User: The target is a phosphopantetheine-binding protein from Xanthomonadaceae: MSEDIGTIINSFIANYAGVPAESLADPDVRLDSLNIDSLGVVELLFDIEEKYAVHIDDPLQLKDLTLQELHAMVAELIERKAAEIPPAETIASAVSAGTAPAQV

The starting antibody Fv, numbered sequentially along each chain, is: VH: QVQLQQPGSELVRPGASVKLSCKASGYDVTSLRMHWVKQRPGQGLEWIGNIWSGYNIINYNEKFKRKATLTVDTSSNTAYMELSSLTSEDSAVYFCTVEDDKYWGQGTSVTVSS VL: DVVMTQTPLSLPVSLGDQASISCRSSQSLLNSDGNSFLHWYLQKPGQSPKLLIYKASNRDSGVPDRFSGSGSGTDFTLKISRVEAEDLGVYFCSQDLKRPRTFGGGTKLEIK

Reply: All structures and effects on binding here are computed predictions, not measurements.

User: What does H:Gly54→Lys/H:Asn56→His do? In CDR-H2, the glycine grazes the target's Arg80 and the asparagine rests against its Glu76.

Reply: The modelled interface improves, making this the current lead. H:Lys54 sits near the like-charged Arg80 and H:His56 only brushes Glu76, so neither explains the gain directly. It may come from a new salt bridge between H:Arg33 and Glu69, and from H:Tyr55 packing against Glu76.

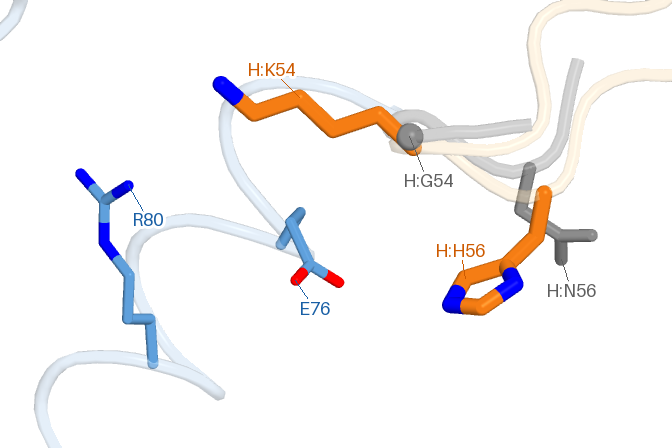
H:Gly54→Lys/H:Asn56→His near Glu76 and Arg80, with old side chains gray, new ones orange and target residues blue. Only one of the repeated predictions is pictured each time, with dashes for its possible hydrogen bonds; a bond that most other predictions lack is treated as absent in the text.

User: And H:Tyr55→Phe/L:Asp33→Gly? The tyrosine lies against Ala72, Met73 and Glu76; the CDR-L1 aspartate sits near the target's Asp32.

Reply: Predicted binding is sharply reduced, and no reliable pose emerges. Losing the hydroxyl or loosening CDR-L1 could be responsible, but the two cannot be separated.

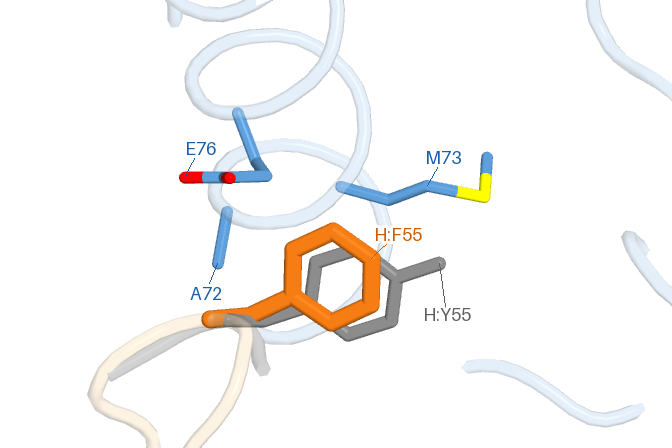
H:Tyr55→Phe overlaid on the earlier pose, beside Ala72, Met73 and Glu76.

User: What about L:Asn31→Ile? The asparagine hydrogen-bonds to Asp32's backbone and side chain and touches Ser33.

Reply: Computed binding goes down steeply. Isoleucine still touches Ser33 but cannot make those bonds, and neighboring L:Ser32 loses its own bond to Ser33. A branched, greasy side chain probably suits this polar spot poorly.

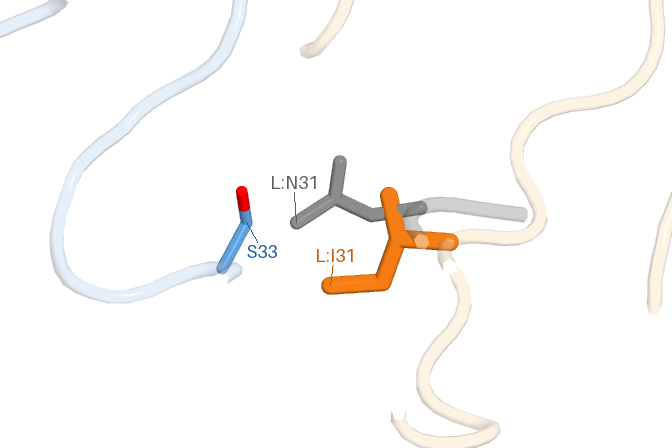
L:Asn31→Ile beside Ser33.

User: How does H:Tyr55→Asp/H:Asn59→Pro fare? The tyrosine packs against the Met73 helix, and the asparagine hydrogen-bonds to Gln68.

Reply: The modelled interface deteriorates. The pose shifts, H:Asp55 finds no lasting contact, and H:Pro59 rests on Glu69, which loses its salt bridge to H:Arg33. Replacing a ring with a short acid plausibly costs packing, though proline may also contribute.

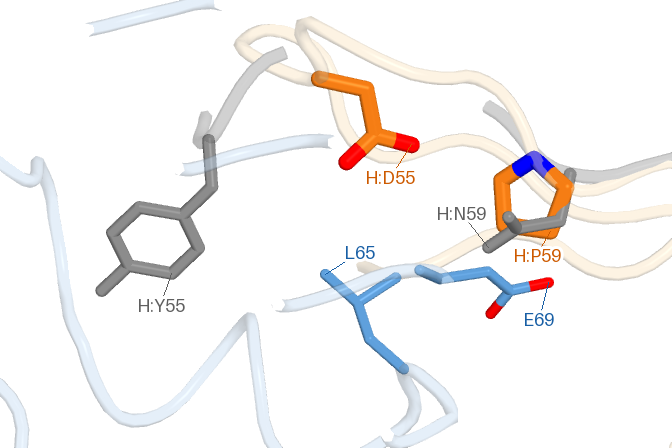
H:Tyr55→Asp/H:Asn59→Pro with Leu65 and Glu69.

User: What happens with H:Ile57→Leu/L:Ser32→Gly? The isoleucine contacts Glu69 and Ala72, while the serine bonds to Ser33's backbone.

Reply: Predicted binding is improved, and this candidate becomes the current lead. In a shifted pose, H:Leu57 reaches Leu65, Glu69 and Met73, H:Trp52 settles against Gln61 and Leu62, and L:Gly32 skims Asp32 and Ser33. Better hydrophobic fit may outweigh the loss of the H:Arg33–Glu69 bridge.

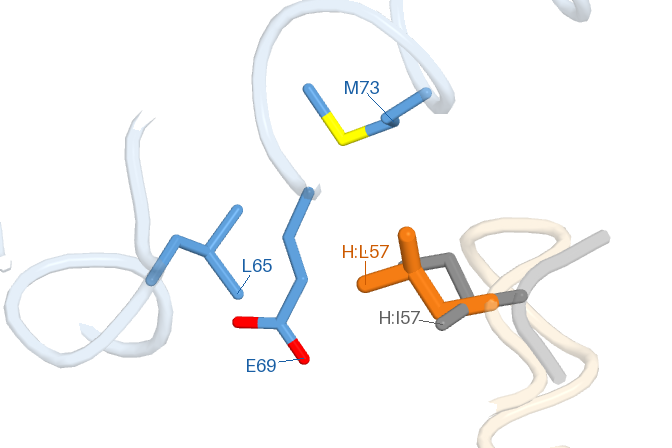
H:Ile57→Leu with Leu65, Glu69 and Met73.

User: And L:Asp33→Leu/L:Pro100→Lys? The aspartate remains near Asp32, and the CDR-L3 proline has no stable target contact.

Reply: Computed binding goes up, so both join the current lead. L:Leu33 packs against Asn35 and Asp37, while L:Lys100 makes no lasting contact. The pose moves again, restoring the H:Arg33–Glu69 bridge and letting H:Tyr55 bond to Gln61. Removing an acid from beside an acidic loop is a likely benefit, though it is not isolated.

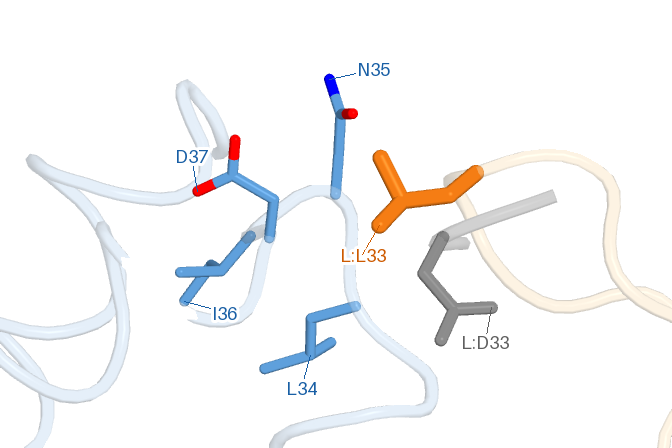
L:Asp33→Leu beside Leu34, Asn35, Ile36 and Asp37.

User: What of H:Lys54→Asn/L:Gly32→Thr? The lysine now forms a salt bridge with Asp58, and the glycine bonds to Ser33, backbone to backbone.

Reply: Predicted binding is reduced. H:Asn54 holds no steady contact, L:Thr32 bonds to Asn35's backbone instead, and H:Tyr55 loses its bond to Gln61. The missing charge pair or the rearranged CDR-L1 contacts could account for it.

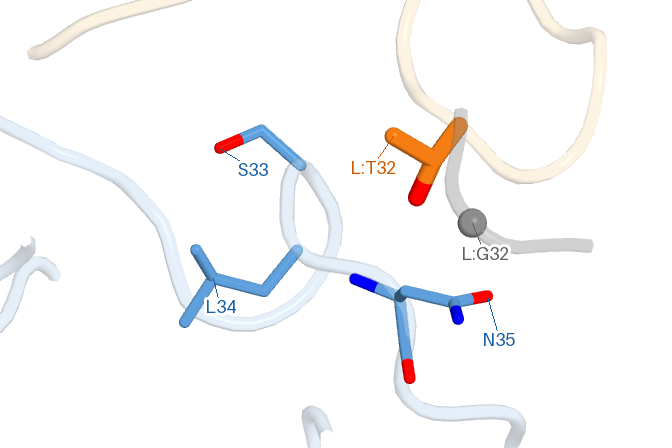
L:Gly32→Thr with Ser33, Leu34 and Asn35.

User: How about H:Tyr55→Asn/L:Asn31→Arg? The tyrosine bonds to Gln61 and Asp57's backbone and packs against Leu62 and Met73. The asparagine bonds to Asp32's backbone and touches Ser33.

Reply: The modelled interface deteriorates badly. H:Asn55 only grazes Leu62 and Met73, and L:Arg31 keeps just the Ser33 contact. Asparagine seems too short to replace the tyrosine, and arginine may be too bulky for its position.

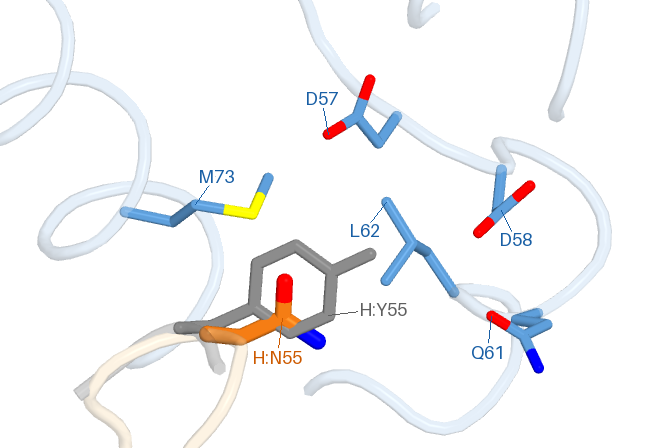
H:Tyr55→Asn with Asp57, Gln61, Leu62 and Met73.

User: What does H:Asp101→Pro do? This CDR-H3 aspartate has no persistent target contact.

Reply: Computed binding drops a long way. Proline makes no lasting contact either, and L:Arg101 comes near the like-charged Arg30. The contacts hardly explain so large a loss; proline may distort CDR-H3.

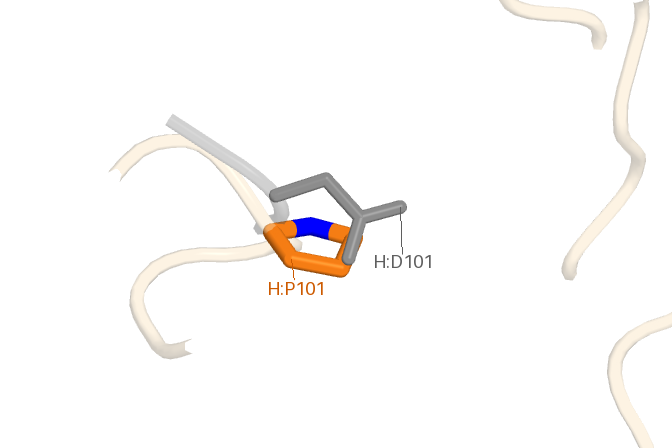
H:Asp101→Pro, with no target residue close enough to draw.

User: And H:Arg33→Phe/L:Leu33→Asn? The CDR-H1 arginine bridges to Asp64 and Glu69; the leucine lies against Asn35 and Asp37.

Reply: Predicted binding is reduced. H:Phe33 packs against Leu65 and Glu69, and L:Asn33 bonds to the backbone of Asp32 and Ser33. These contacts apparently fail to make up for two salt bridges and the leucine's packing.

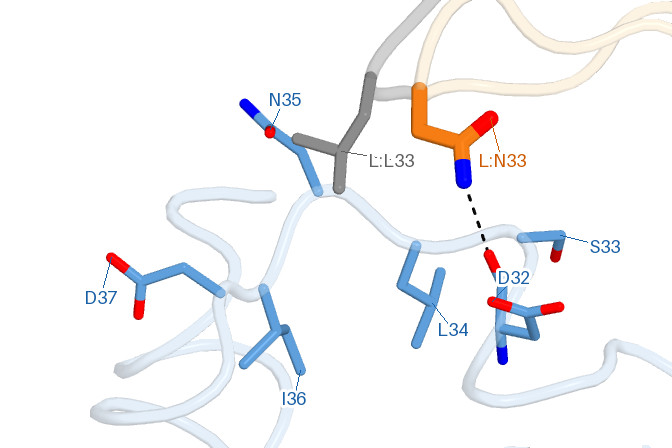
L:Leu33→Asn alongside the target stretch from Asp32 to Asp37.

User: What about H:Arg33→Met/H:Lys54→Glu? The arginine pairs with Asp64 and Glu69, the lysine with Asp58.

Reply: Here the modelled interface deteriorates severely. H:Met33 scarcely reaches Leu65 and Glu69, and H:Glu54 sits near Asp57, although its backbone bonds to Arg80. Trading these salt bridges for repulsion probably clashes with such an acidic surface.

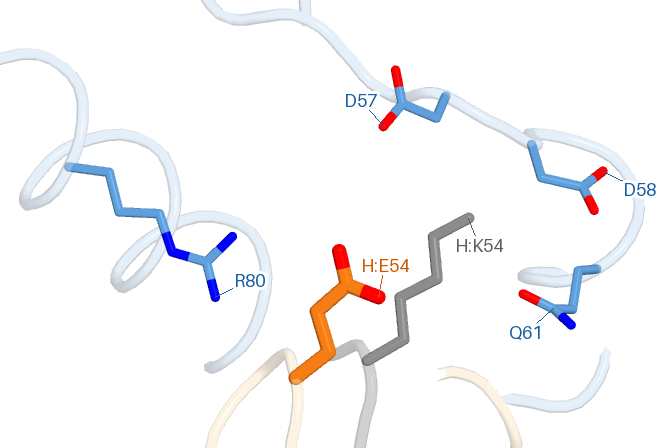
H:Lys54→Glu with Asp57, Asp58, Gln61 and Arg80.

User: How does H:Tyr55→Arg/L:Arg99→Gly do? The tyrosine contacts Asp57, Gln61, Leu62 and Met73. The CDR-L3 arginine touches Thr66 and holds Asp28 through a salt bridge and a backbone bond.

Reply: Computed binding goes down. H:Arg55 preserves both of tyrosine's hydrogen bonds but misses Met73. L:Gly99 keeps backbone bonding to Asp28 but gives up the salt bridge and packing. Either loss could matter.

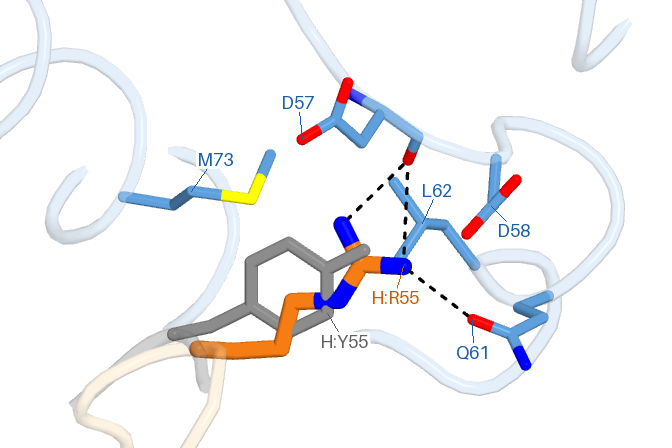
H:Tyr55→Arg with Asp57, Gln61, Leu62 and Met73.

User: And L:Asn31→Ser? The asparagine bonds to Asp32's backbone and rests on Ser33.

Reply: The modelled interface improves, and the substitution enters the current lead. Serine retains the Ser33 contact without the Asp32 bond, so the contacts do not explain the gain. Considering isoleucine and arginine too, a small polar side chain may matter more than that bond.

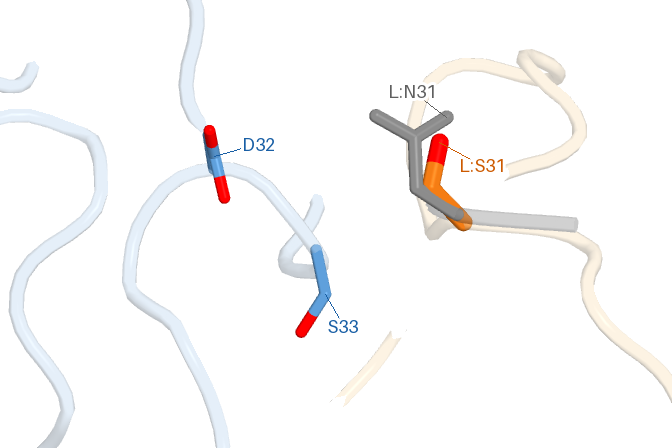
L:Asn31→Ser beside Asp32 and Ser33.

User: What happens with H:Arg33→Phe/H:Trp52→Phe? The arginine pairs with Asp64 and Glu69, and the tryptophan covers Gln61, Leu62 and Leu65.

Reply: Predicted binding is greatly reduced. H:Phe33 touches only Leu65, and H:Phe52 keeps the leucines but loses Gln61. As the pose shifts, H:Tyr55 loses both hydrogen bonds and H:Lys54 trades Asp58 for Asp57. The arginine and the larger ring may together position CDR-H2.

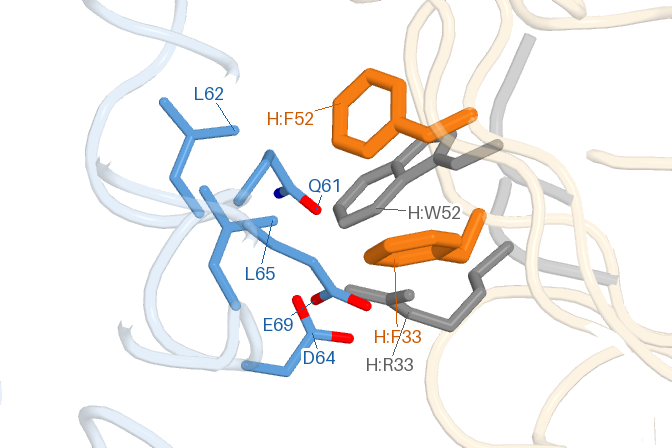
H:Arg33→Phe/H:Trp52→Phe with Gln61, Leu62, Asp64, Leu65 and Glu69.

User: And H:Tyr55→Glu/L:Leu97→Tyr? The tyrosine bonds to Asp57 and Gln61 and packs against Leu62 and Met73; the CDR-L3 leucine touches Ser33.

Reply: Computed binding goes down markedly. H:Glu55 retains only Leu62, while L:Tyr97 still touches Ser33. An acid near Asp57 and Asp58 is the likelier problem, though CDR-L3 also loses packing against Val29 and Thr66.

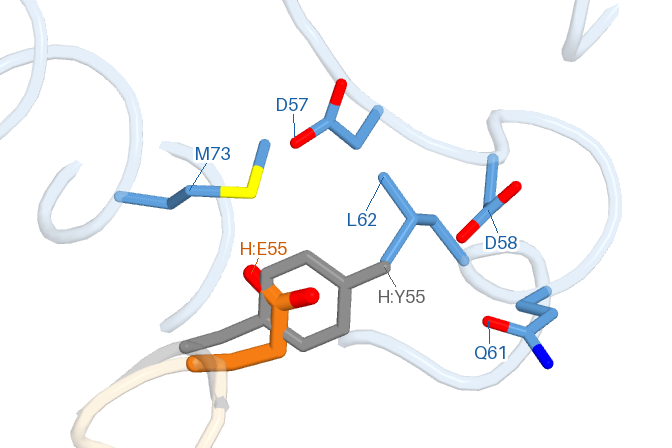
H:Tyr55→Glu with Asp57, Asp58, Gln61, Leu62 and Met73.

User: Which design is best overall, and what does this target want?

Reply: The best carries H:Gly54→Lys/H:Asn56→His/H:Ile57→Leu/L:Asn31→Ser/L:Ser32→Gly/L:Asp33→Leu/L:Pro100→Lys. Its predicted binding is greatly improved over the start, with a confidently modelled interface.

Its sequence is: VH: QVQLQQPGSELVRPGASVKLSCKASGYDVTSLRMHWVKQRPGQGLEWIGNIWSKYHLINYNEKFKRKATLTVDTSSNTAYMELSSLTSEDSAVYFCTVEDDKYWGQGTSVTVSS VL: DVVMTQTPLSLPVSLGDQASISCRSSQSLLSGLGNSFLHWYLQKPGQSPKLLIYKASNRDSGVPDRFSGSGSGTDFTLKISRVEAEDLGVYFCSQDLKRKRTFGGGTKLEIK

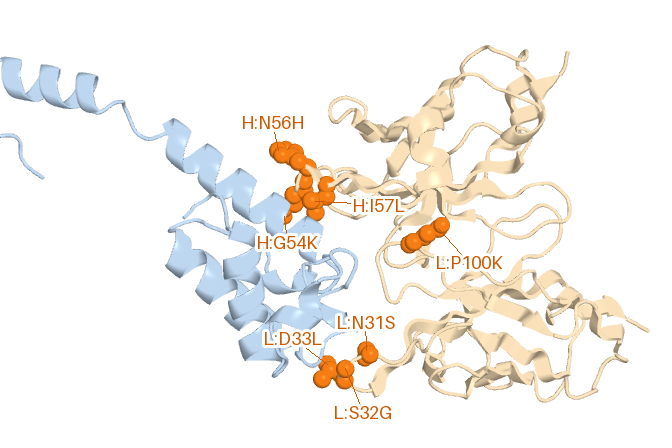
The final complex, with the target pale blue, the binder pale orange and side chains that differ from the start as orange spheres.

The predictions favor positive charges facing the target's acids: H:Arg33 with Asp64 and Glu69, H:Lys54 with Asp58, L:Lys98 with Asp26, and L:Arg99 with Asp28. Conversely, L:Asp96 pairs with Arg30.

They also favor large aromatics, H:Trp52 and H:Tyr55, over the patch formed by Gln61, Leu62, Leu65 and Met73, with the tyrosine adding hydrogen bonds. Nearby, H:His56 bonds to Glu76 and Arg80, while H:Leu57 and H:Asn59 meet Glu69. In CDR-L1, the preference is for small residues at L:31 and L:32 against Ser33, followed by leucine at L:33 against Asn35 through Asp37.

The predictions argue against bulk at L:31, proline at H:101, acids at H:54 or H:55, and replacing H:Arg33 or H:Tyr55. Only the L:31 and H:101 lessons rest on single substitutions; the others are inferred from paired changes.